# A nanobody against the helical face of an XRE-family regulator

A lysine projects from a helix at the centre of this binding site, where two aspartates and an asparagine of the starting nanobody converge on it. The target is an Actinomycetota transcriptional regulator with an XRE-family helix-turn-helix domain, and the sequence shown may be only one domain of the protein.

Target: MVLLRRYIGGVLREYRAERNLTLHEVAKPARVSKGYLSEVERGKKEASSEVLAAVAAALDVPLSQIILDVGFKMAATEGIIPDSVPADLVDRYGSELVEL

Starting nanobody: QVQLVESGGGLVQPGGSLRLSCAASGFTFSYYDMYWVRQAPGKGPEWLSHMDNWFGITKYTDSVKGRFTISRDNAKNTLYLQMNSLKPDDTAVYYCVAIKIVPRRETYWGQGTQVTVSS

The predicted pose of the binder on its target:
């Protein structure tokens, strides 16, 4: 079982990487140390709700989007995917698939 | 230019085996979760299996569990589906799908490869 904090850390790291931000550039406005943020991203520390909100704000990402992304990665690894193709997969190629 | 190209399909007898390949190009393969989806004649698409890119965890739908094995080789940018104990009900077009959920949803589909299981 992969612990929740590893999914949370991974999502935060992906957003920081996409925005080309250093640990310092996120940690400073979030009012945490670089070392603490690094451990949160690696899933070694639990971030409080307040810290998560501050990091989300520093990344310019709604906290709700972080939670949704965590949920989607967890669902994929837990096998909570319906037998049907997810709607976004169908929307991209649905008319070709349906018409068969 | 993004491409996913399936190969290895064909005609096989019931009980036989096939190995499908999906060659990826135009994106960083190791960043994507990989999926196999099939569509049988007159039916909707069916998710079969996937493999996540962060932890390497694999999942299967019940109808293929124990018979099919998903794997990937990031060095070759290739996804595989080993299909054993094939049944006529496995006849379908098989697609590989690459999905990156975080930080932005990106989805790519292959063109499909035909698998026909018949005497």
């Amino acid at each position: 079982m992969v612990l929740l904090r590893r999914y949370i850390g991974g999502v935060l790291r992906e957003y920081r990487a996409e925005r080309n931000l250093t640990l310092h550039e996120v940690a400073k406005p979030a009012r945490v140390s670089k070392g603490y943020l690094s451990e949160v991203e690696r899933g070694k520390k639990e971030a409080s709700s307040e810290v998560l909100a501050a990091v989300a704000a520093a990344l310019d990402v709604p906290l709700s989007q972080i939670i949704l992304d965590v949920g989607f990665k967890m669902a994929a690894t837990e096998g909570i995917i319906p037998d049907s193709v997810p709607a976004d997969l169908v929307d991209r190629y649905g008319s070709e698939l349906v018409e068969l | 230019q993004v491409q996913l190209v399936e190969s290895g399909g064909g005609l096989v007898q019931p009980g036989g085996s096939l190995r499908l390949s999906c060659a990826a190009s135009g994106f960083t393969f190791s960043y994507y979760d990989m999926y196999w989806v099939r569509q049988a004649p007159g039916k909707g698409p069916e998710w079969l299996s996937h493999m996540d890119n962060w932890f390497g965890i694999t999942k299967y739908t019940d109808s293929v569990k124990g018979r099919f094995t998903i794997s990937r080789d990031n060095a070759k940018n290739t996804l595989y589906l080993q299909m054993n104990s094939l049944k006529p009900d496995d006849t379908a077009v098989y697609y590989c799908v690459a999905i990156k959920i975080v930080p932005r949803r990106e989805t790519y589909w292959g063109q499909g490869t035909q698998v026909t299981v018949s005497s």

Nothing here is measured: the structures are modelled, and each change in binding reflects how a model rates the variant's interface. Numbering runs sequentially along each chain and follows no antibody scheme.

The central lysine is the target's Lys73. Beside it, a neighbouring helix presents Tyr7, Val11 and Tyr15, flanked by the acidic Glu14 and Glu18. The binder's CDR2 and CDR3 cover this surface, while its framework meets the target's C-terminal stretch. Each variant is made from, and compared with, the best design so far, called the template.

## The central lysine and the adjoining helix

The variant combining aspartate 33 to glutamate, valine 97 to aspartate and isoleucine 101 to leucine looks like a wash in the prediction. In CDR1, the longer Glu33 keeps the salt bridge to the target's Lys73. In CDR3, Asp97 gives up a glancing contact with target Leu89, and Leu101 rests on Lys73 where isoleucine rests on Phe72. The pose shifts without net benefit, and the template stays.

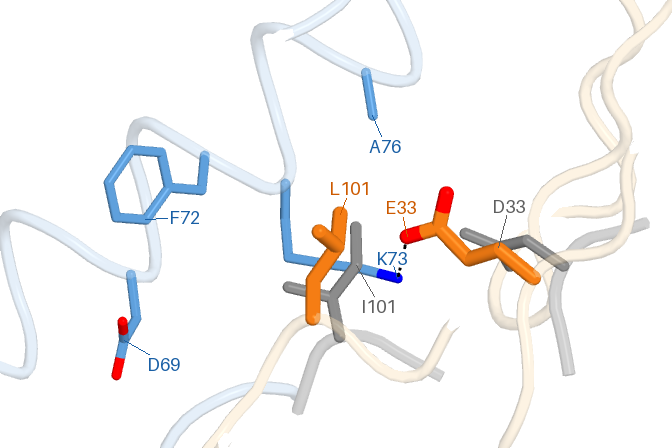
Isoleucine 101 to leucine and aspartate 33 to glutamate near Asp69, Phe72, Lys73 and Ala76, with old side chains gray, new ones orange and target residues blue. In every panel, a dashed line is a polar contact in that particular model; the discussion ignores those that don't recur across predictions.

The predicted effect of valine 102 to proline on binding is neutral. This CDR3 residue sits against the target's Val11, Glu14, Tyr15 and Asp69, and proline keeps all of these neighbours despite a shift in pose. Both side chains are compact and nonpolar, which may explain the equivalence. Valine is retained.

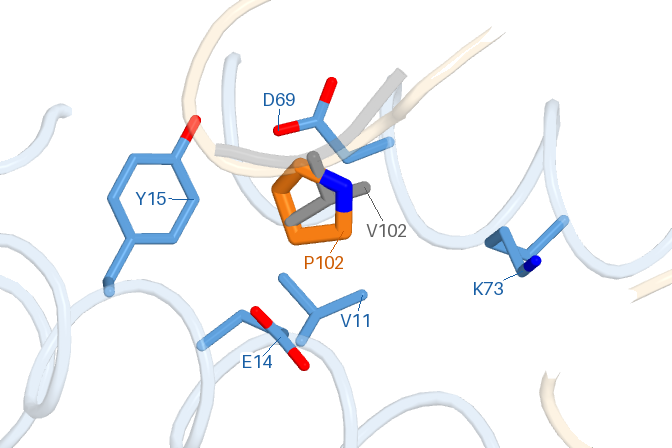
Valine 102 to proline among the target's Val11, Glu14, Tyr15, Asp69 and Lys73.

Swapped into the template together, histidine 50 to arginine, isoleucine 99 to valine and arginine 105 to glutamine impair predicted binding. In the template, His50 of CDR2 hydrogen bonds to the backbone of target Ala76 and lies against Ile81. In CDR3, Ile99 touches target Leu89 and Arg105 only grazes Phe72. The variant has no reliable pose, so the loss cannot be traced to any one edit.

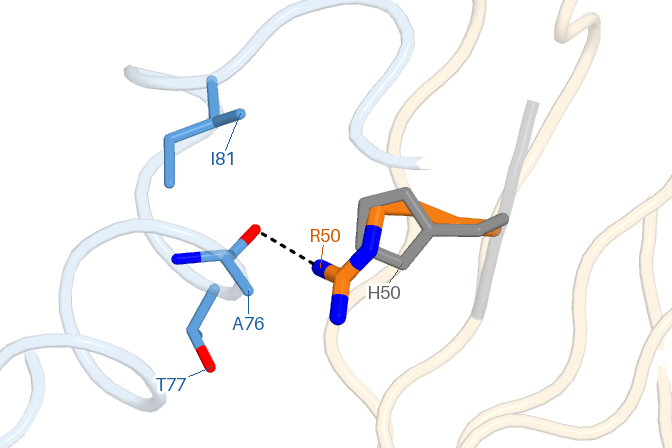
Histidine 50 to arginine beside the target's Ala76, Thr77 and Ile81.

Introduced into this binder, phenylalanine 55 to tyrosine is a setback for predicted binding. The CDR2 phenylalanine nestles against the target's Val2, Arg6 and Tyr7. With tyrosine, the model cannot place the binder with confidence. The added hydroxyl may lack room or a hydrogen-bonding partner here.

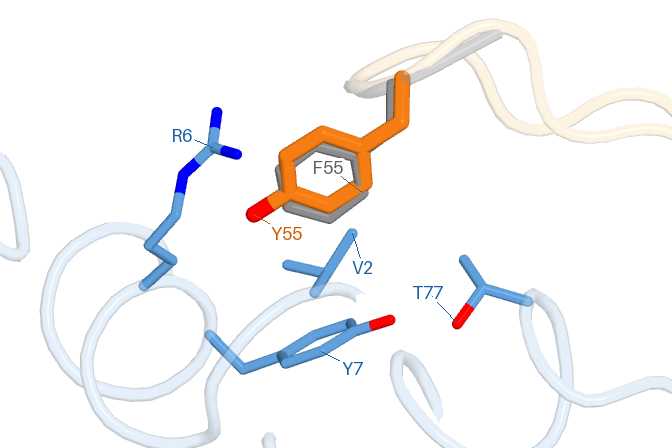
Phenylalanine 55 to tyrosine, with the variant laid onto the earlier pose, near the target's Val2, Arg6, Tyr7 and Thr77.

The valine 102 to lysine mutant looks like a large step backward for modelled binding. Valine's fit against target Val11 and Tyr15 gives way to an uncertain pose. Although the target's Glu14 and Asp69 might seem to invite a positive charge, a long, charged side chain probably cannot settle in this space, which also lies close to Lys73.

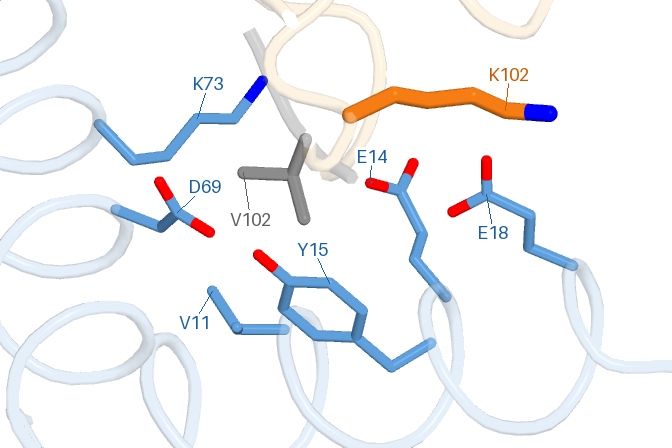
Valine 102 to lysine amid the target's Val11, Glu14, Tyr15, Glu18, Asp69 and Lys73.

The joint effect of phenylalanine 55 to leucine, valine 102 to isoleucine and arginine 104 to leucine on predicted binding is strongly detrimental. These edits remove the ring beside target Tyr7, enlarge the residue against Val11 and eliminate the charge that pairs with Glu18. No dependable pose emerges, and the separate costs are unknown. The starting design remains the template.

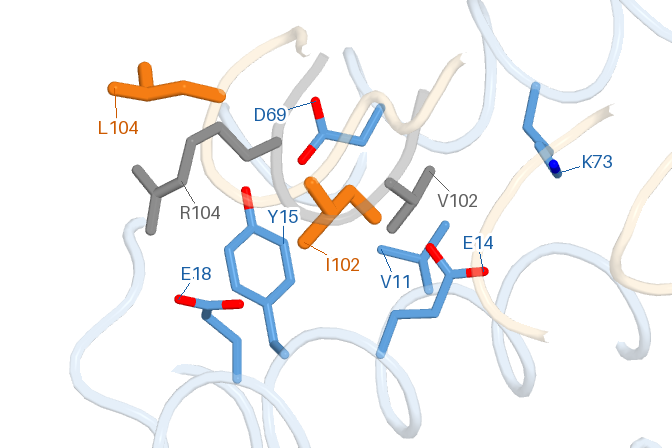
Valine 102 to isoleucine and arginine 104 to leucine near the target's Val11, Glu14, Tyr15, Glu18, Asp69 and Lys73.

## The CDR3 loop and its flanks

Placed in the template, proline 103 to leucine boosts predicted binding. Like proline, leucine lies against the target's Tyr15 and Glu18, but backbone hydrogen bonding at this position moves from Tyr15 to Gln65 and Asp69. The binder's Lys100 also gains a salt bridge to Glu18. Removing the proline ring frees a backbone NH and may let the loop seat better. This variant becomes the template.

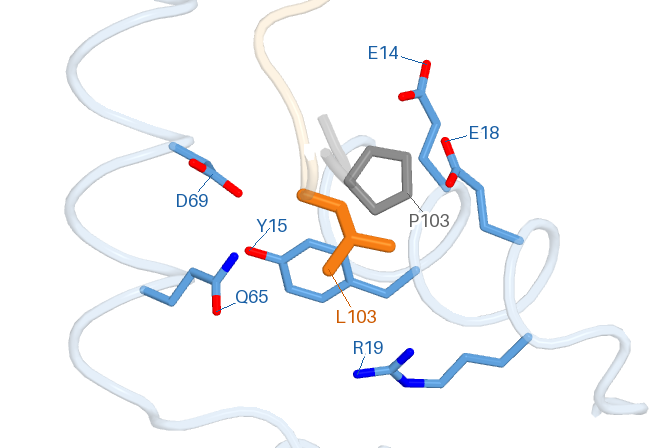
Proline 103 to leucine among the target's Glu14, Tyr15, Glu18, Arg19, Gln65 and Asp69.

In this binder, isoleucine 101 to valine is a predicted setback. Both residues touch the target's Phe72 and Lys73, so the contacts do not explain the loss. Valine, one carbon smaller, may simply fill the space less well. Isoleucine stays.

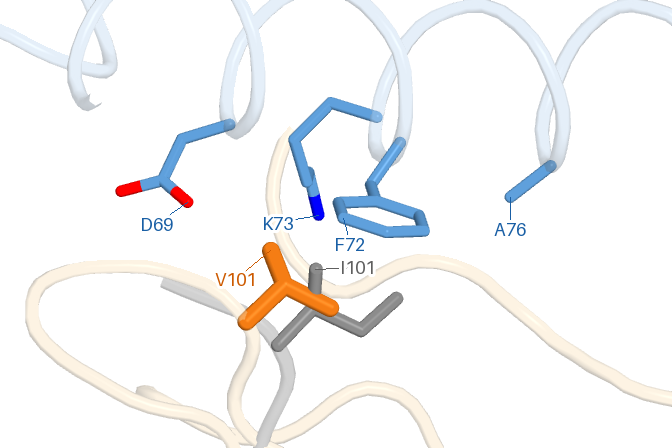
Isoleucine 101 to valine beside the target's Asp69, Phe72, Lys73 and Ala76.

The mutant carrying histidine 50 to asparagine, glutamate 106 to leucine and threonine 107 to valine looks like a step backward in the model. Locally, little changes: Asn50 keeps the hydrogen bond to the target's Ala76 backbone, CDR3 residue 106 still has no steady partner, and Val107 meets target Leu89 as threonine does. Farther away, the binder's Trp54 and Lys100 both lose hold of Glu14. That may account for the decline, though the responsible edit is unclear.

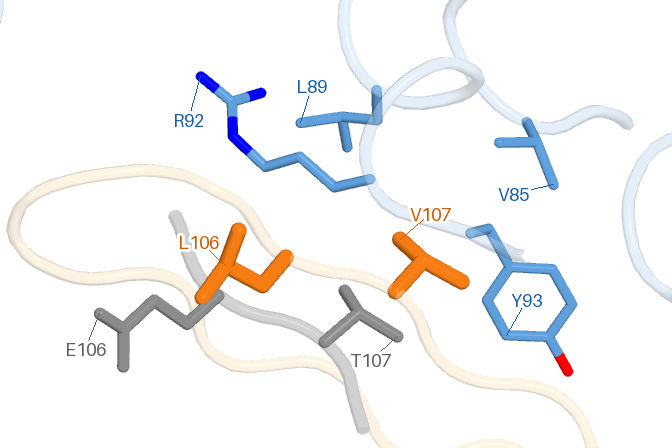
Threonine 107 to valine and glutamate 106 to leucine near the target's Val85, Leu89, Arg92 and Tyr93.

The effect of arginine 105 to glycine on modelled binding is neutral. In the current template, this CDR3 arginine forms a salt bridge with target Asp69 and leans on Phe72. Glycine does neither, while the binder's Val102 picks up contact with Asp69. The salt bridge therefore appears dispensable, as exposed ion pairs often are. The template is unchanged.

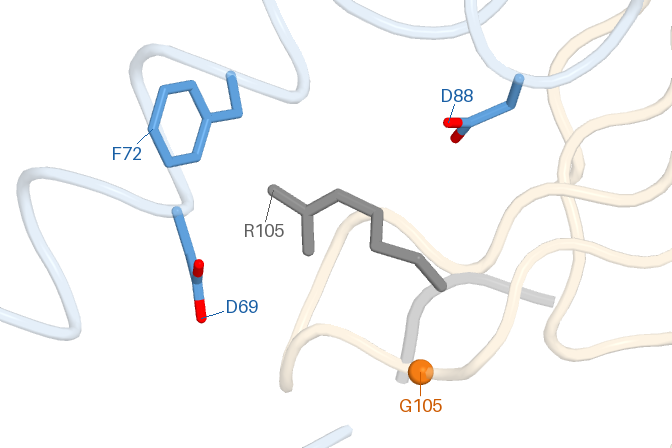
Arginine 105 to glycine near the target's Asp69, Phe72 and Asp88.

## The CDR2 loop

Swapped into the template, isoleucine 57 to asparagine does not appreciably alter predicted binding. Either side chain rests on the target's Thr77, and the binder's Asn53 gains a hydrogen bond to Glu14. Position 57 apparently does not need to be hydrophobic, but the edit is not carried forward.

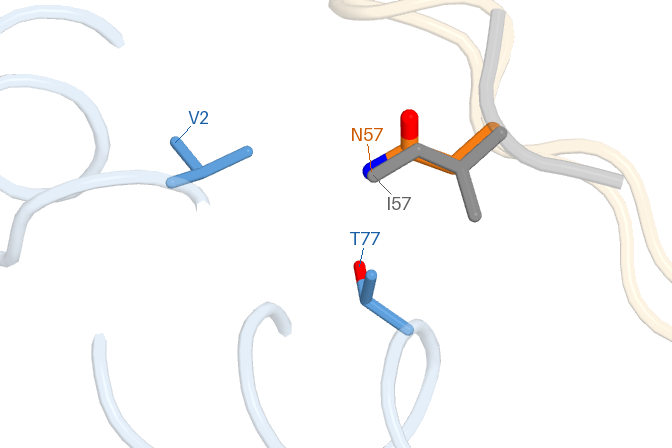
Isoleucine 57 to asparagine beside the target's Val2 and Thr77.

Introduced into this binder, tryptophan 54 to phenylalanine is an improvement for predicted binding. Tryptophan spans the target's Tyr7, Gly10, Val11, Glu14 and Lys73, and hydrogen bonds to Glu14. Phenylalanine keeps only Gly10, Val11 and Lys73, while the binder's Asn53 bonds to Glu14. That bond also appears in the preceding, neutral variant, so it is unlikely to be the whole explanation. The smaller ring may sit more comfortably on the flat spot that Gly10 leaves on the helix. Phe54 joins Leu103 in the template.

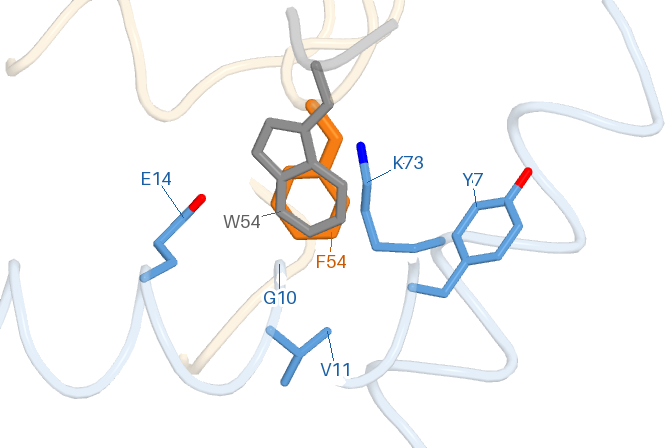
Tryptophan 54 to phenylalanine against the target's Tyr7, Gly10, Val11, Glu14 and Lys73.

The phenylalanine 55 to histidine mutant looks like a step backward for predicted binding. The pose shifts, and histidine keeps contact with target Arg6 while losing Val2 and Tyr7. Taken with the tyrosine result, this suggests that the patch prefers a wholly nonpolar ring. Phenylalanine is kept.

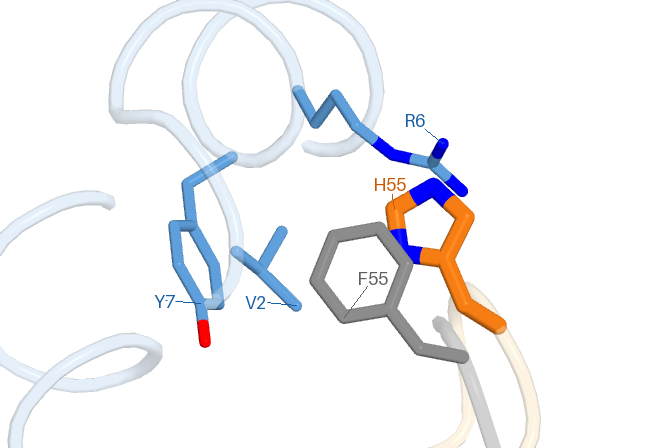
Phenylalanine 55 to histidine beside the target's Val2, Arg6 and Tyr7.

## The surface around the target's Tyr15 and Asp69

The computed effect of valine 102 to aspartate on binding is detrimental. Valine here contacts the target's Val11, Glu14, Tyr15 and Lys73, whereas aspartate merely brushes Asp69 and Phe72. The neighbouring binder residues are disturbed too: Leu103 leaves Tyr15 and Glu18, and Arg104 loses its salt bridge to Glu18. A carboxylate is probably unwelcome on a partly nonpolar surface bordered by acids.

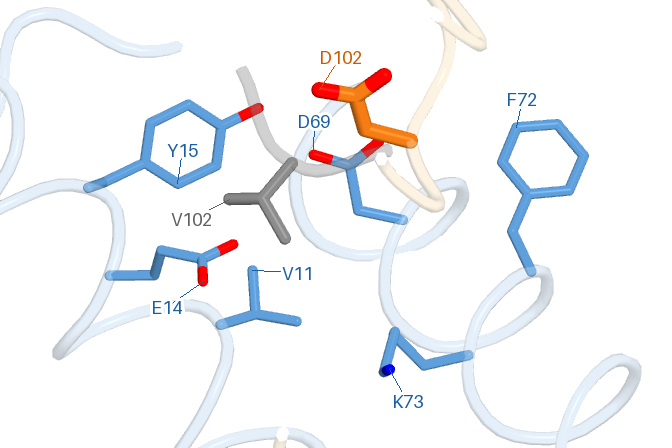
Valine 102 to aspartate among the target's Val11, Glu14, Tyr15, Asp69, Phe72 and Lys73.

Placed in the template, arginine 105 to tyrosine leaves predicted binding about the same. The salt bridge to target Asp69 and the contact with Phe72 disappear, and the ring finds no lasting partner. As with glycine, the position seems to contribute little. Arginine stays.

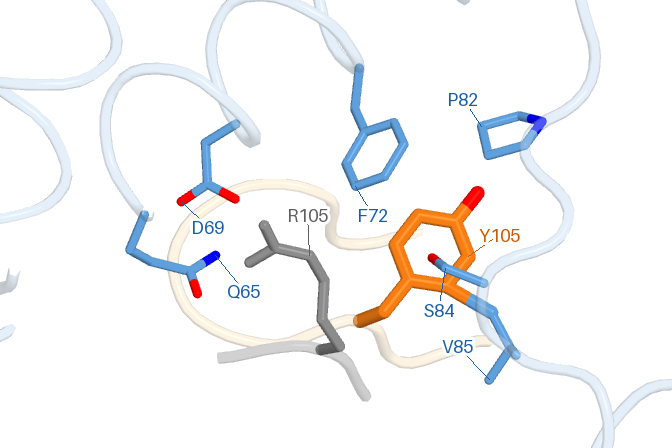
Arginine 105 to tyrosine near the target's Gln65, Asp69, Phe72, Pro82, Ser84 and Val85.

Introduced together, tyrosine 31 to arginine, isoleucine 57 to leucine and leucine 103 to valine are an improvement for predicted binding. In CDR1, Arg31 keeps tyrosine's contacts with target Glu14 and Glu18 and adds a salt bridge to Glu18. Leu57 settles on target Thr77, where isoleucine in this template only skims Val2. Val103 retains Tyr15, Glu18 and the backbone hydrogen bond to Asp69, and also reaches Glu14. Each change is chemically plausible, but none can be credited alone. All three enter the template.

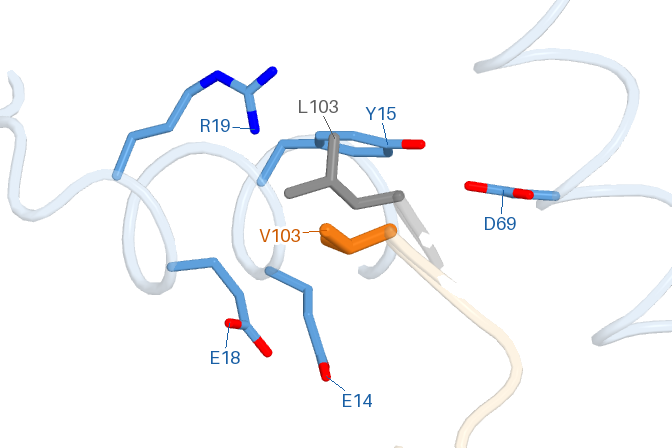
Leucine 103 to valine among the target's Glu14, Tyr15, Glu18, Arg19 and Asp69.

On this template, the valine 102 to aspartate mutant looks like a large step backward in the prediction. Aspartate again abandons valine's seat against target Val11, Glu14 and Tyr15, making only slight contact with Asp69 and Phe72. The pose shifts, and the binder's Arg31 loses its salt bridge to Glu18. A similar disruption in two backgrounds suggests that residue 102 helps position the surrounding interface.

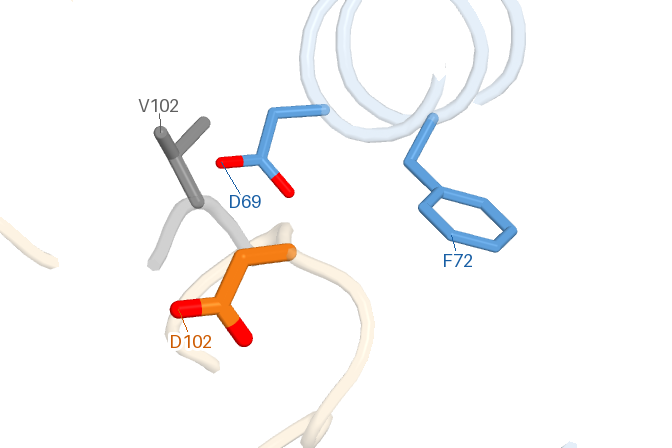
Valine 102 to aspartate, with the old binder laid onto the new pose, near the target's Asp69 and Phe72.

The effect of valine 103 to tryptophan on predicted binding is detrimental. Tryptophan keeps the target's Tyr15 and the backbone hydrogen bond to Asp69, and adds a backbone bond to Tyr15, but it loses Glu14 and Glu18. The pose shifts, breaking the salt bridge between binder Lys100 and Glu14. The indole is probably too bulky for a place that accommodates leucine or valine. The template keeps valine.

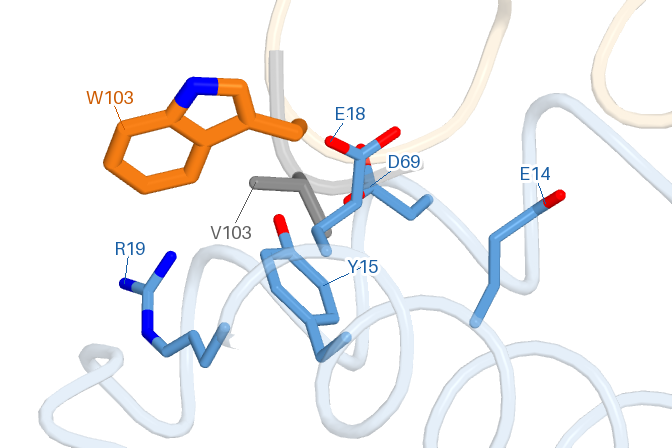
Valine 103 to tryptophan beside the target's Glu14, Tyr15, Glu18, Arg19 and Asp69.

## What the predictions favor at this site

The best design differs from the start by tyrosine 31 to arginine, tryptophan 54 to phenylalanine, isoleucine 57 to leucine and proline 103 to valine. Its modelled interface is confident, and its predicted binding is far better than that of the starting nanobody.

Final nanobody: QVQLVESGGGLVQPGGSLRLSCAASGFTFSRYDMYWVRQAPGKGPEWLSHMDNFFGLTKYTDSVKGRFTISRDNAKNTLYLQMNSLKPDDTAVYYCVAIKIVVRRETYWGQGTQVTVSS

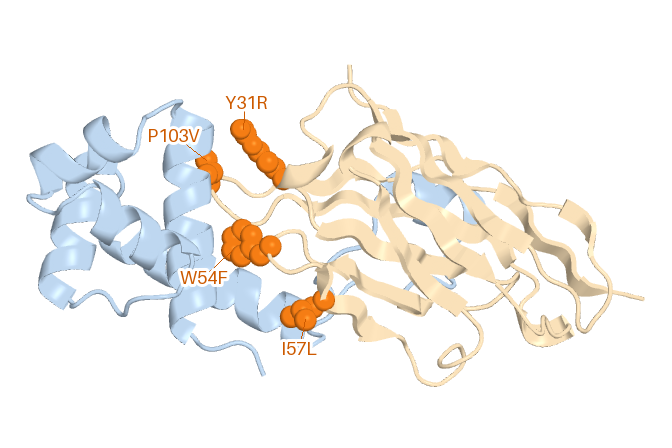
The final complex, with the target pale blue, the binder pale orange and side chains that differ from the start as orange spheres.

The predictions favor a close-fitting nonpolar core with complementary charges around it. On the binder, position 102 calls for a compact, uncharged residue, valine or proline, against the target's Val11 and Tyr15. Position 103 suits a moderate aliphatic side chain with a free backbone NH near target Asp69, and position 101 prefers isoleucine to valine against Phe72 and Lys73. Phenylalanine is favored both at 54, over target Gly10 and Val11, and at 55, against Val2, Arg6 and Tyr7.

Around this core, the best model pairs the binder's Asp33 and Asp52 with target Lys73, and its Arg31, Lys100 and Arg104 with the acidic patch of Glu14 and Glu18, although no variant tests these charges singly. Binder positions 57 and 105 appear tolerant. The predictions argue against either charge at 102, tryptophan at 54 or 103, and a ring bearing polar atoms at 55.